# Nanobody mutants against a bacterial DUF5615 domain-containing protein

Target, a bacterial DUF5615 domain-containing protein (possibly one domain of it): MTTIWVDAHLSPAIATWITITFSITALALRDLGLRDAEDAEIFQAAKAQGVILMTKDSDFVDLVDRLGSPPQIIWLTCGNTSNARLKEILSVTLPEALKLLRSGEALVEITGN

Starting nanobody, numbered sequentially along the chain: QVQLQESGGGLVQPGGSLRLSCAASGFTVRSYTMSWVRQAPGEGREWVSDIDPGEGETYYADSVKGRFTIARDNVKNTLYLLMDSLKSDDTAVYYCARLNITPSGRISVDYWGQGTQVTVSS

The two are predicted to dock like this:
């Protein structure tokens, strides 16, 4: 039961695309009523549901480092990219990220380099 | 110097078969996660299949599962994609890629091949 929450700084279209492309559940924070929530509130909600949080924000990396998993984090360090470029990166890297998270990693970083 | 060179593409009828090859130099294929990725005209790149280092566990996109087989030949240092039951939706340029995965969990694609064209048409 793998669910990804997509940070508000990412387009909700990314969540829809992930769901269709990888046959997993991905939900945008905007659609969960968490768009304006503070990072700690989002982290605790994600912890309670045991989800993977996909984010560009290093604050969530700091939170998982300090507080532990859950939630698990996919940290995107590929910079400010178009949706098309992000989809290209994720189409290659997300399957591998999910394998690492399934094996027990708390944090996976996906970079464009 | 790391190089990846794909070959084996071509024109094939629906229901046909092809074997793609990716000859690797400058590194040992067995030591890395290797991927096949395809790009149809006007589309973004789509992941097709991975093979893990070492024992070589294999993974497939749902769109190709049961029809495609990823394999490698450690003597020839070559990655393969065996494609059966080809459909028009499989028309694309196929690339092999080497993933870089650090012990800290950082993932990127560090080398791409030049690609080989597969065209499935009646």
């Amino acid at each position: 039961m793998t669910t990804i929450w997509v940070d508000a700084h990412l387009s909700p279209a990314i969540a829809t695309w992930i769901t269709i492309t990888f046959s997993i559940t991905a939900l945008a924070l905007r659609d969960l009523g968490l768009r304006d929530a503070e990072d700690a509130e989002i982290f605790q909600a994600a912890k309670a549901q045991g989800v993977i949080l996909m984010t560009k924000d290093s604050d969530f990396v700091d939170l998982v480092d300090r507080l532990g998993s859950p939630p698990q984090i996919i940290w995107l360090t590929c910079g400010n990219t178009s949706n098309a470029r992000l989809k290209e990166i994720l189409s290659v890297t997300l399957p591998e990220a999910l394998k690492l998270l399934r094996s027990g990693e708390a944090l996976v970083e996906i970079t464009g380099n | 110097q790391v190089q990846l060179q794909e070959s084996g593409g071509g024109l094939v009828q629906p229901g046909g078969s092809l074997r793609l090859s990716c000859a690797a130099s400058g590194f040992t294929v067995r030591s890395y996660t290797m991927s096949w990725v395809r790009q149809a005209p006007g589309e973004g790149r789509e992941w097709v299949s991975d093979i893990d280092p070492g024992e070589g566990e294999t993974y497939y996109a749902d769109s190709v599962k049961g029809r495609f087989t990823i394999a490698r030949d450690n003597v020839k240092n070559t990655l393969y994609l065996l494609m059966d039951s080809l459909k028009s939706d499989d028309t694309a340029v196929y690339y092999c890629a080497r993933l870089n995965i650090t012990p800290s969990g950082r993932i990127s694609v560090d080398y791409w091949g030049q690609g080989t064209q597969v065209t499935v048409s009646s």

All structures and effects described here are computed predictions, not measurements, and real binding may differ.

1. With aspartate in place of Arg106 in CDR3, the binder is predicted to be far looser than the starting design, which remains the incumbent. Arg106 lies against the target's Glu109 and Thr111 and forms a salt bridge with that glutamate, whereas the mutant cannot be placed on the target with confidence. Reversing the charge probably turns an attraction to Glu109 into a repulsion.

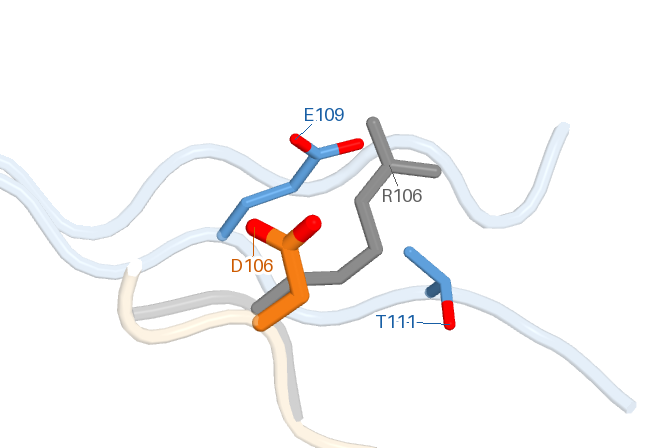
Aspartate (orange) in place of the binder's Arg106 (gray), with target residues Glu109 and Thr111 in blue. The close-ups each come from a single predicted structure, whose polar contacts are dashed; the text goes by what most predictions agree on, which may be fewer bonds.

2. For binding to the target, asparagine in place of Thr33 in CDR1 is predicted to be neutral. Threonine only grazes the target's Glu96, while asparagine hydrogen bonds to it. Elsewhere, the binder's Arg45 gains a salt bridge with target Glu88, and its Leu99 and Ser108 settle against target Val92 and Thr111, respectively. These extra contacts bring no evident advantage, and Thr33 stays.

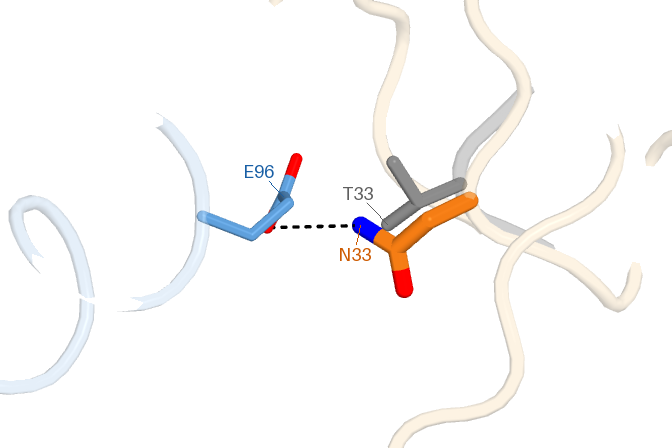
Asparagine in place of Thr33, with target Glu96.

3. Carrying histidine in place of Val109 in CDR3, the nanobody is expected to bind far more weakly than the incumbent. Val109 rests on the target's Val92, as do the binder's framework residues Val37 and Trp112. With histidine, no reliable binding arrangement emerges. A bulkier, more polar ring probably fits this hydrophobic cluster poorly, and the mutation is dropped.

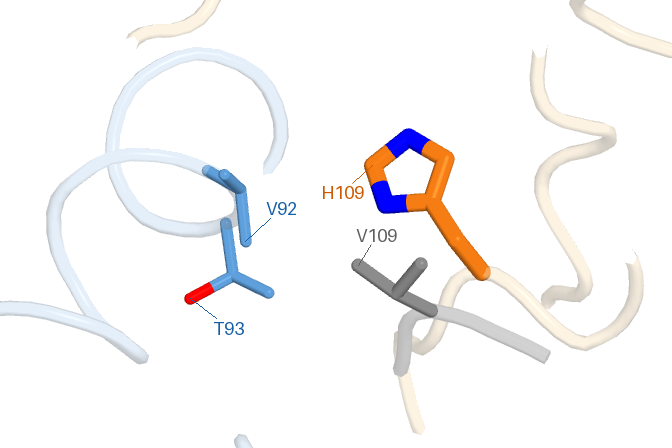
Histidine in place of Val109, with target Val92 and Thr93.

4. Where arginine stands in place of Gly105 in CDR3, predicted affinity climbs sharply. Glycine offers only a main-chain hydrogen bond to the backbone of target Glu109. Arginine keeps that bond, lays its long side chain along the target's Leu100, Glu105 and Val108, and forms a salt bridge with Glu105. The binder's Arg45 also trades its hydrogen bond with target Ser91 for packing and a salt bridge with Glu88, and binder Leu99 reaches target Val92. The gain plausibly comes from covering nonpolar surface and pairing with an acid at once. This mutant becomes the incumbent.

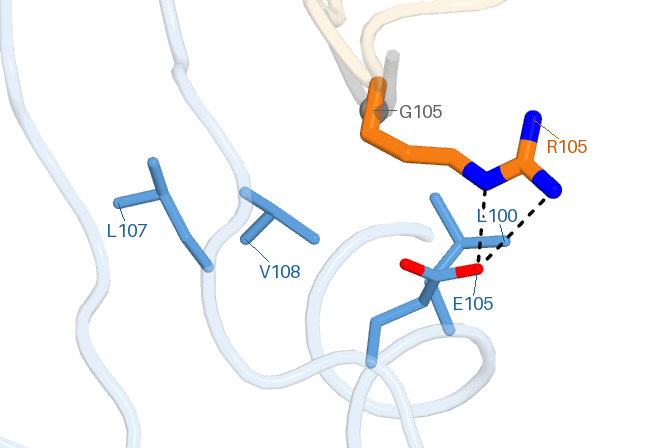
Arginine in place of Gly105, with target Leu100, Glu105, Leu107 and Val108.

5. With aspartate in place of both Arg105 and Val109, the binder is modelled as far looser than the incumbent. The complex is too uncertain for new contacts to be read. One mutation puts an acid where arginine pairs with target Glu105, and the other puts a charge where valine meets the hydrophobic target Val92. Either could be damaging, but their effects cannot be separated, and neither is kept.

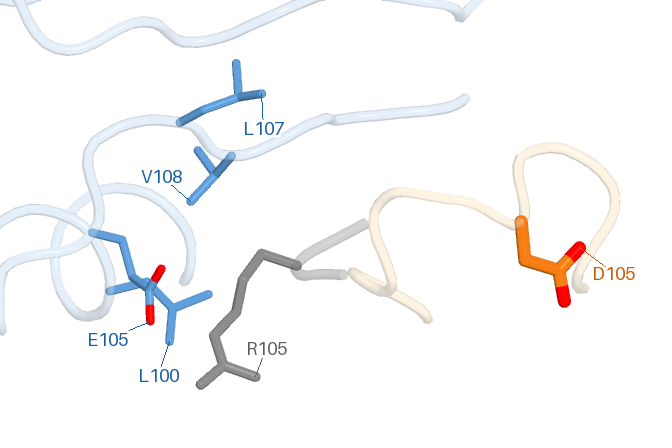
Aspartate in place of Arg105, overlaid on the incumbent's pose, with target Leu100, Glu105, Leu107 and Val108.

6. For binding, valine in place of Ile101 in CDR3 is predicted to be beneficial. Both side chains rest against the target's Glu96, so the contacts do not explain the gain. Valine keeps the branched shape of isoleucine with one carbon fewer and may simply fit more easily. The new incumbent carries Val101 and Arg105.

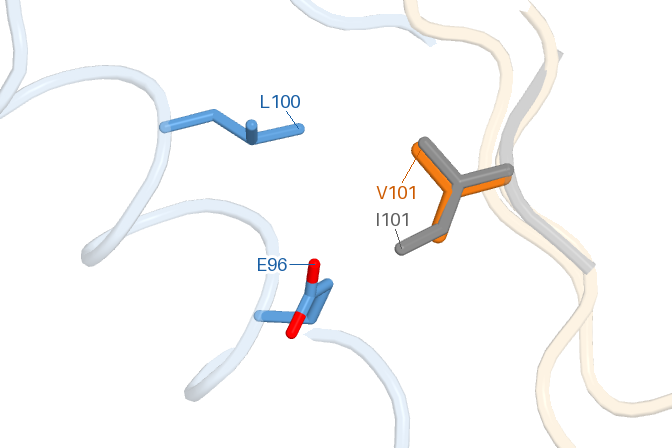
Valine in place of Ile101, with target Glu96 and Leu100.

7. Carrying aspartate in place of Gly54 in CDR2, the nanobody is expected to bind about as well as the incumbent. Neither residue makes lasting contact with the target, so the added charge presumably has little to act on. Gly54 is retained.

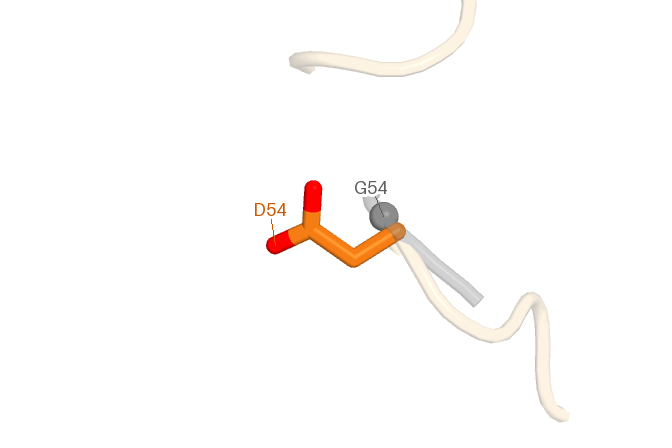
Aspartate in place of Gly54, with no target residue near enough to draw.

8. Where glycine stands in place of Asp50 in CDR2, predicted affinity falls. In the incumbent, Asp50 has mixed surroundings: it forms a salt bridge with the target's Lys99 but sits near the like charge of Glu96. Glycine removes both interactions and makes no consistent contact of its own. Losing the side chain altogether may leave a gap or loosen the local backbone, outweighing any relief from repulsion. The incumbent stands.

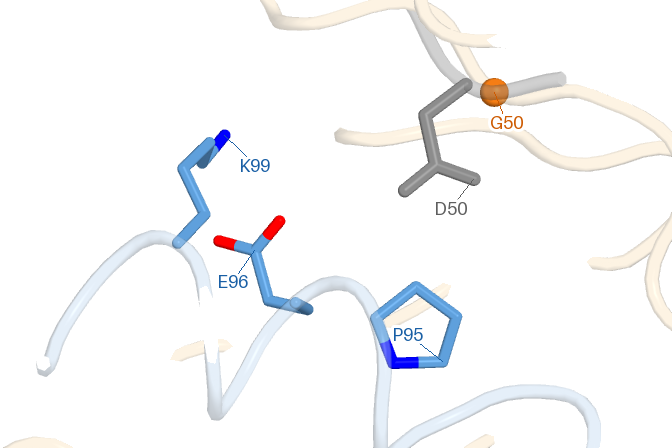
Glycine in place of Asp50, with target Pro95, Glu96 and Lys99.

9. With tyrosine in place of Asp52 in CDR2, the binder is predicted to be far looser than the incumbent. Asp52 also pairs with target Lys99 while lying near Glu96. Tyrosine leans on both residues and hydrogen bonds to Glu96, but the salt bridge disappears, as does the one from binder Asp50 to Lys99. Charge pairing with this lysine appears to be worth more than the contacts of a bulky ring. Asp52 stays.

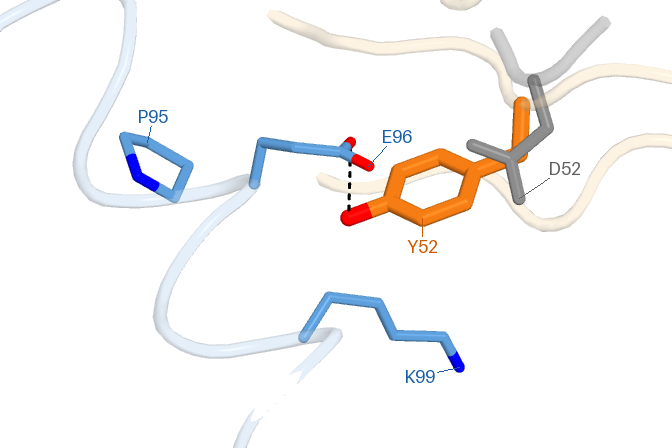
Tyrosine in place of Asp52, with target Pro95, Glu96 and Lys99.

10. For binding, lysine in place of Ile107 in CDR3 is computed to be severely detrimental. Ile107 nestles among the target's Thr93, Glu96, Ala97 and Leu100, while its backbone hydrogen bonds to the backbone of target Glu109 and Thr111. The mutant has no dependable position on the target. Even with Glu96 nearby, a charged group is probably too costly to bury in this largely nonpolar recess, and isoleucine is kept.

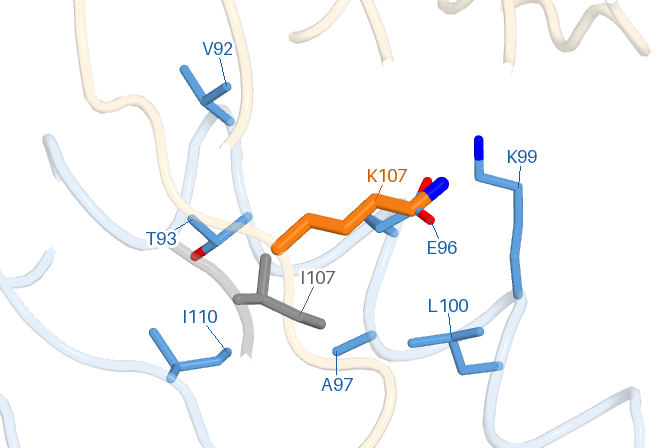
Lysine in place of Ile107, overlaid on the incumbent's pose, with target residues including Thr93, Glu96, Ala97 and Leu100.

11. Carrying threonine in place of Ser108 in CDR3, the nanobody is expected to be a weaker binder than the incumbent. Serine and threonine both sit against the target's Thr111, leaving the loss unexplained by contacts. The added methyl group may constrain this stretch of the loop unfavorably. The mutation is set aside.

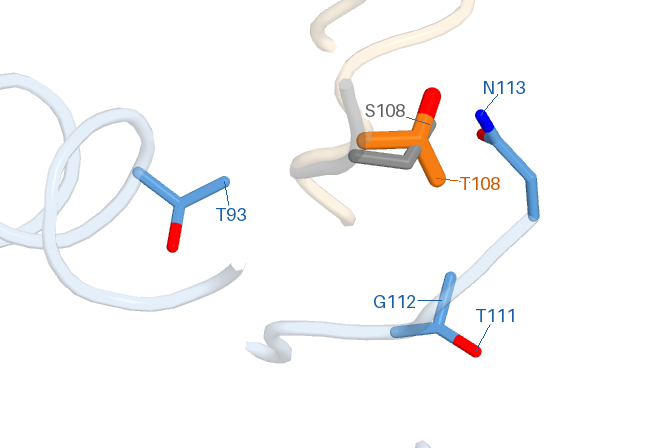
Threonine in place of Ser108, with target Thr93, Thr111, Gly112 and Asn113.

12. Where aspartate stands in place of Ser31 in CDR1, modelled affinity is essentially preserved. The position has no persistent contact with the target before or after, which probably explains its tolerance of a new charge. The incumbent keeps Ser31.

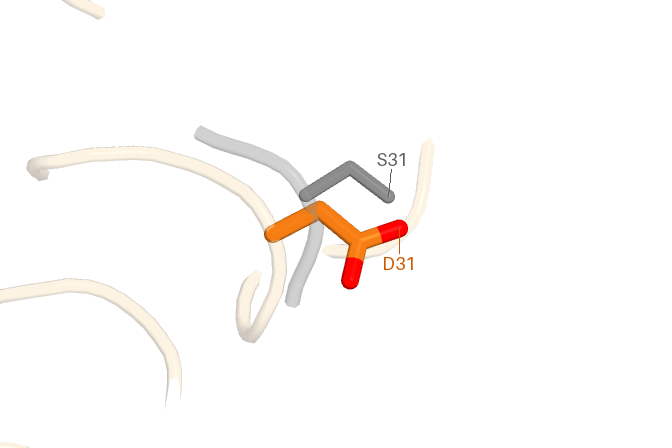
Aspartate in place of Ser31, with no target residue close enough to show.

13. With leucine in place of Val109, the binder is predicted to be looser than the incumbent. Leucine still touches target Val92 and adds a backbone hydrogen bond with target Asn113, but the neighboring binder Ser108 loses its contact with target Thr111. Taken with the histidine mutant, this suggests a site sized for valine, where even a larger hydrophobic residue disturbs the loop. Val109 stays.

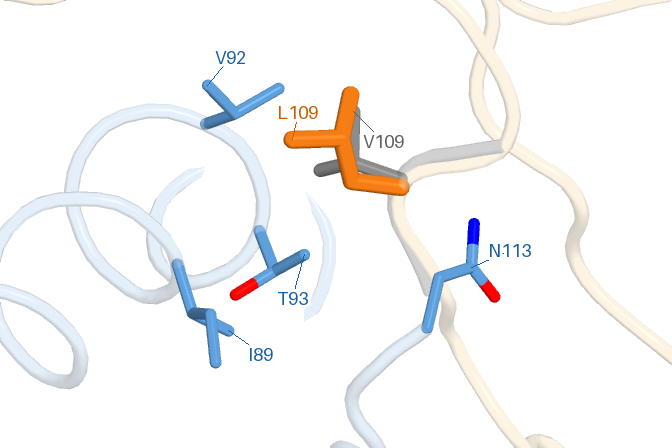
Leucine in place of Val109, with target Ile89, Val92, Thr93 and Asn113.

14. For binding, arginine in place of Val101 is predicted to be detrimental. Arginine keeps the contact with target Glu96, adds a salt bridge to it and reaches Leu100. The binder's Thr33 also gains packing and a hydrogen bond with Glu96, and its Ser108 meets target Asn113. However, binder Arg105 comes away from the target's Leu100 and Val108. The long newcomer may be displacing a more useful neighbor, and it is not kept.

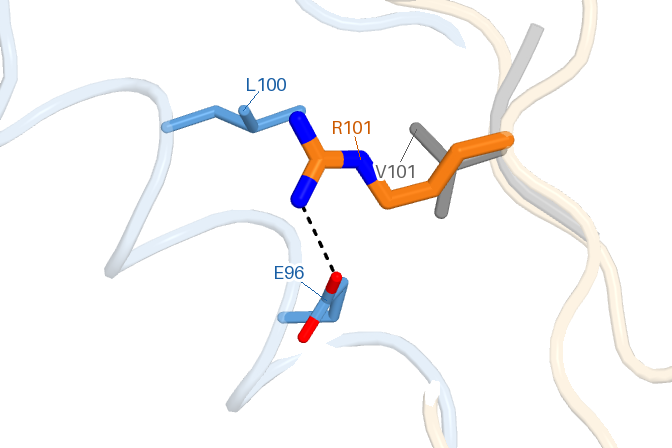
Arginine in place of Val101, with target Glu96 and Leu100.

15. Carrying leucine in place of Val101, the nanobody is expected to bind more weakly than the incumbent. The side chain's contact shifts from target Glu96 to Leu100, and binder Arg105 again loses touch with target Val108. Isoleucine, arginine and leucine are all larger than valine and all fare worse, which suggests limited room here. Val101 is retained.

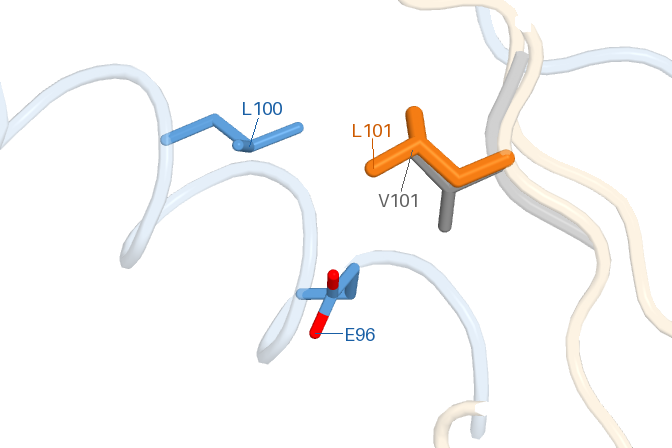
Leucine in place of Val101, with target Glu96 and Leu100.

16. Where serine stands in place of Arg30 in CDR1 and asparagine in place of Asp50 in CDR2, predicted affinity climbs. Position 30 has no regular contact with the target as either residue. Asn50 gives up the salt bridge with target Lys99 and only brushes Glu96, but no longer sets a negative charge beside it. Unlike glycine, asparagine may ease that repulsion while still filling the space. Neither mutation is tested alone, so the gain belongs to the pair, and both enter the incumbent.

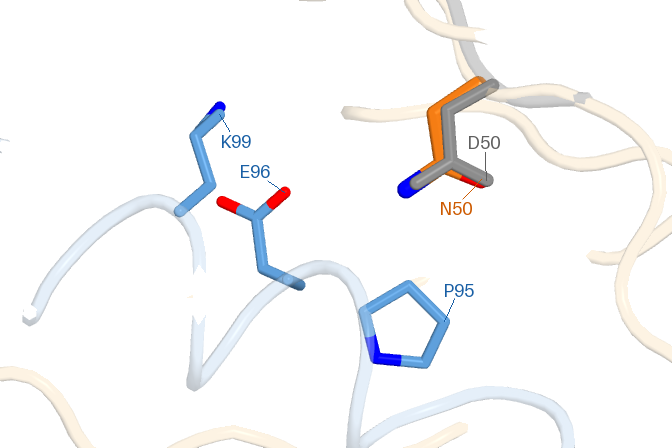
Asparagine in place of Asp50, with target Pro95, Glu96 and Lys99.

17. With valine in place of Ile107, predicted binding is on par with the incumbent. Valine preserves the backbone hydrogen bonds to target Glu109 and Thr111 and still rests on Thr93 and Glu96, though it no longer reaches Ala97, Leu100 or Val108. Set beside the lysine mutant, this suggests that nonpolar character and backbone pairing matter more than filling the whole recess. Ile107 stays.

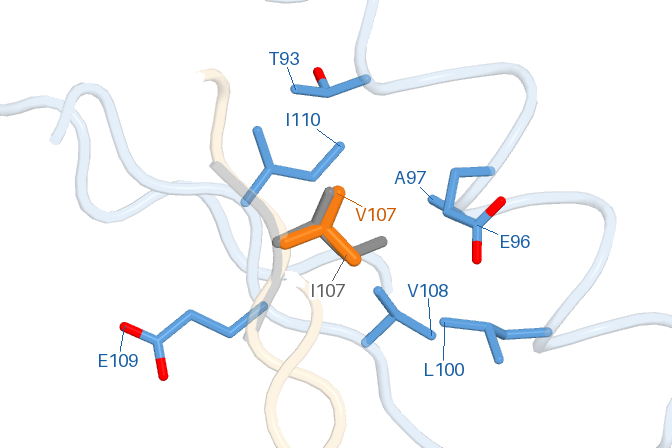
Valine in place of Ile107, with target Thr93, Glu96, Ala97, Leu100, Val108, Glu109 and Ile110.

The best design overall is mutant 16, with serine in place of Arg30, asparagine in place of Asp50, valine in place of Ile101 and arginine in place of Gly105. Its interface is modelled with confidence, and it is predicted to bind far better than the starting nanobody.

Final sequence: QVQLQESGGGLVQPGGSLRLSCAASGFTVSSYTMSWVRQAPGEGREWVSNIDPGEGETYYADSVKGRFTIARDNVKNTLYLLMDSLKSDDTAVYYCARLNVTPSRRISVDYWGQGTQVTVSS

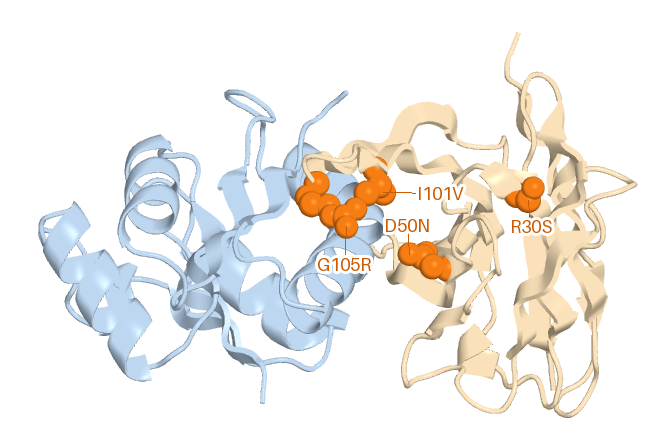
The final complex, with the target in pale blue, the binder in pale orange and the side chains that differ from the start as orange spheres.

The predictions favor a binder whose CDR3 pairs backbone to backbone with the target's Glu109 and Thr111, through binder positions 105 and 107. Along that stretch they favor arginine at 105, to cover target Leu100 and Val108 and pair with Glu105, and arginine at 106, to pair with target Glu109. Binder position 107 suits isoleucine or valine, 108 prefers serine to threonine, and 101 and 109 do best with a compact valine.

On the target's helix, Val92 is covered by the binder's hydrophobic Val37, Leu99, Val109 and Trp112. Binder Trp47 rests on target Pro95, Tyr59 on target Lys99, and Arg45 pairs with target Glu88. Of these binder residues, only Val109 is tested by mutation. In CDR2, the predictions favor aspartate at 52 as a partner for target Lys99, and accept neutral asparagine at 50, at least alongside Ser30. Acids at binder positions 31 and 54, away from the interface, make little difference.

The predictions disfavor acids facing the glutamates along the target's strand, charged or polar groups at binder positions 107 and 109, glycine at 50 and tyrosine at 52. They also disfavor extra bulk at 101, 108 and 109, even when a larger residue brings a new hydrogen bond or salt bridge.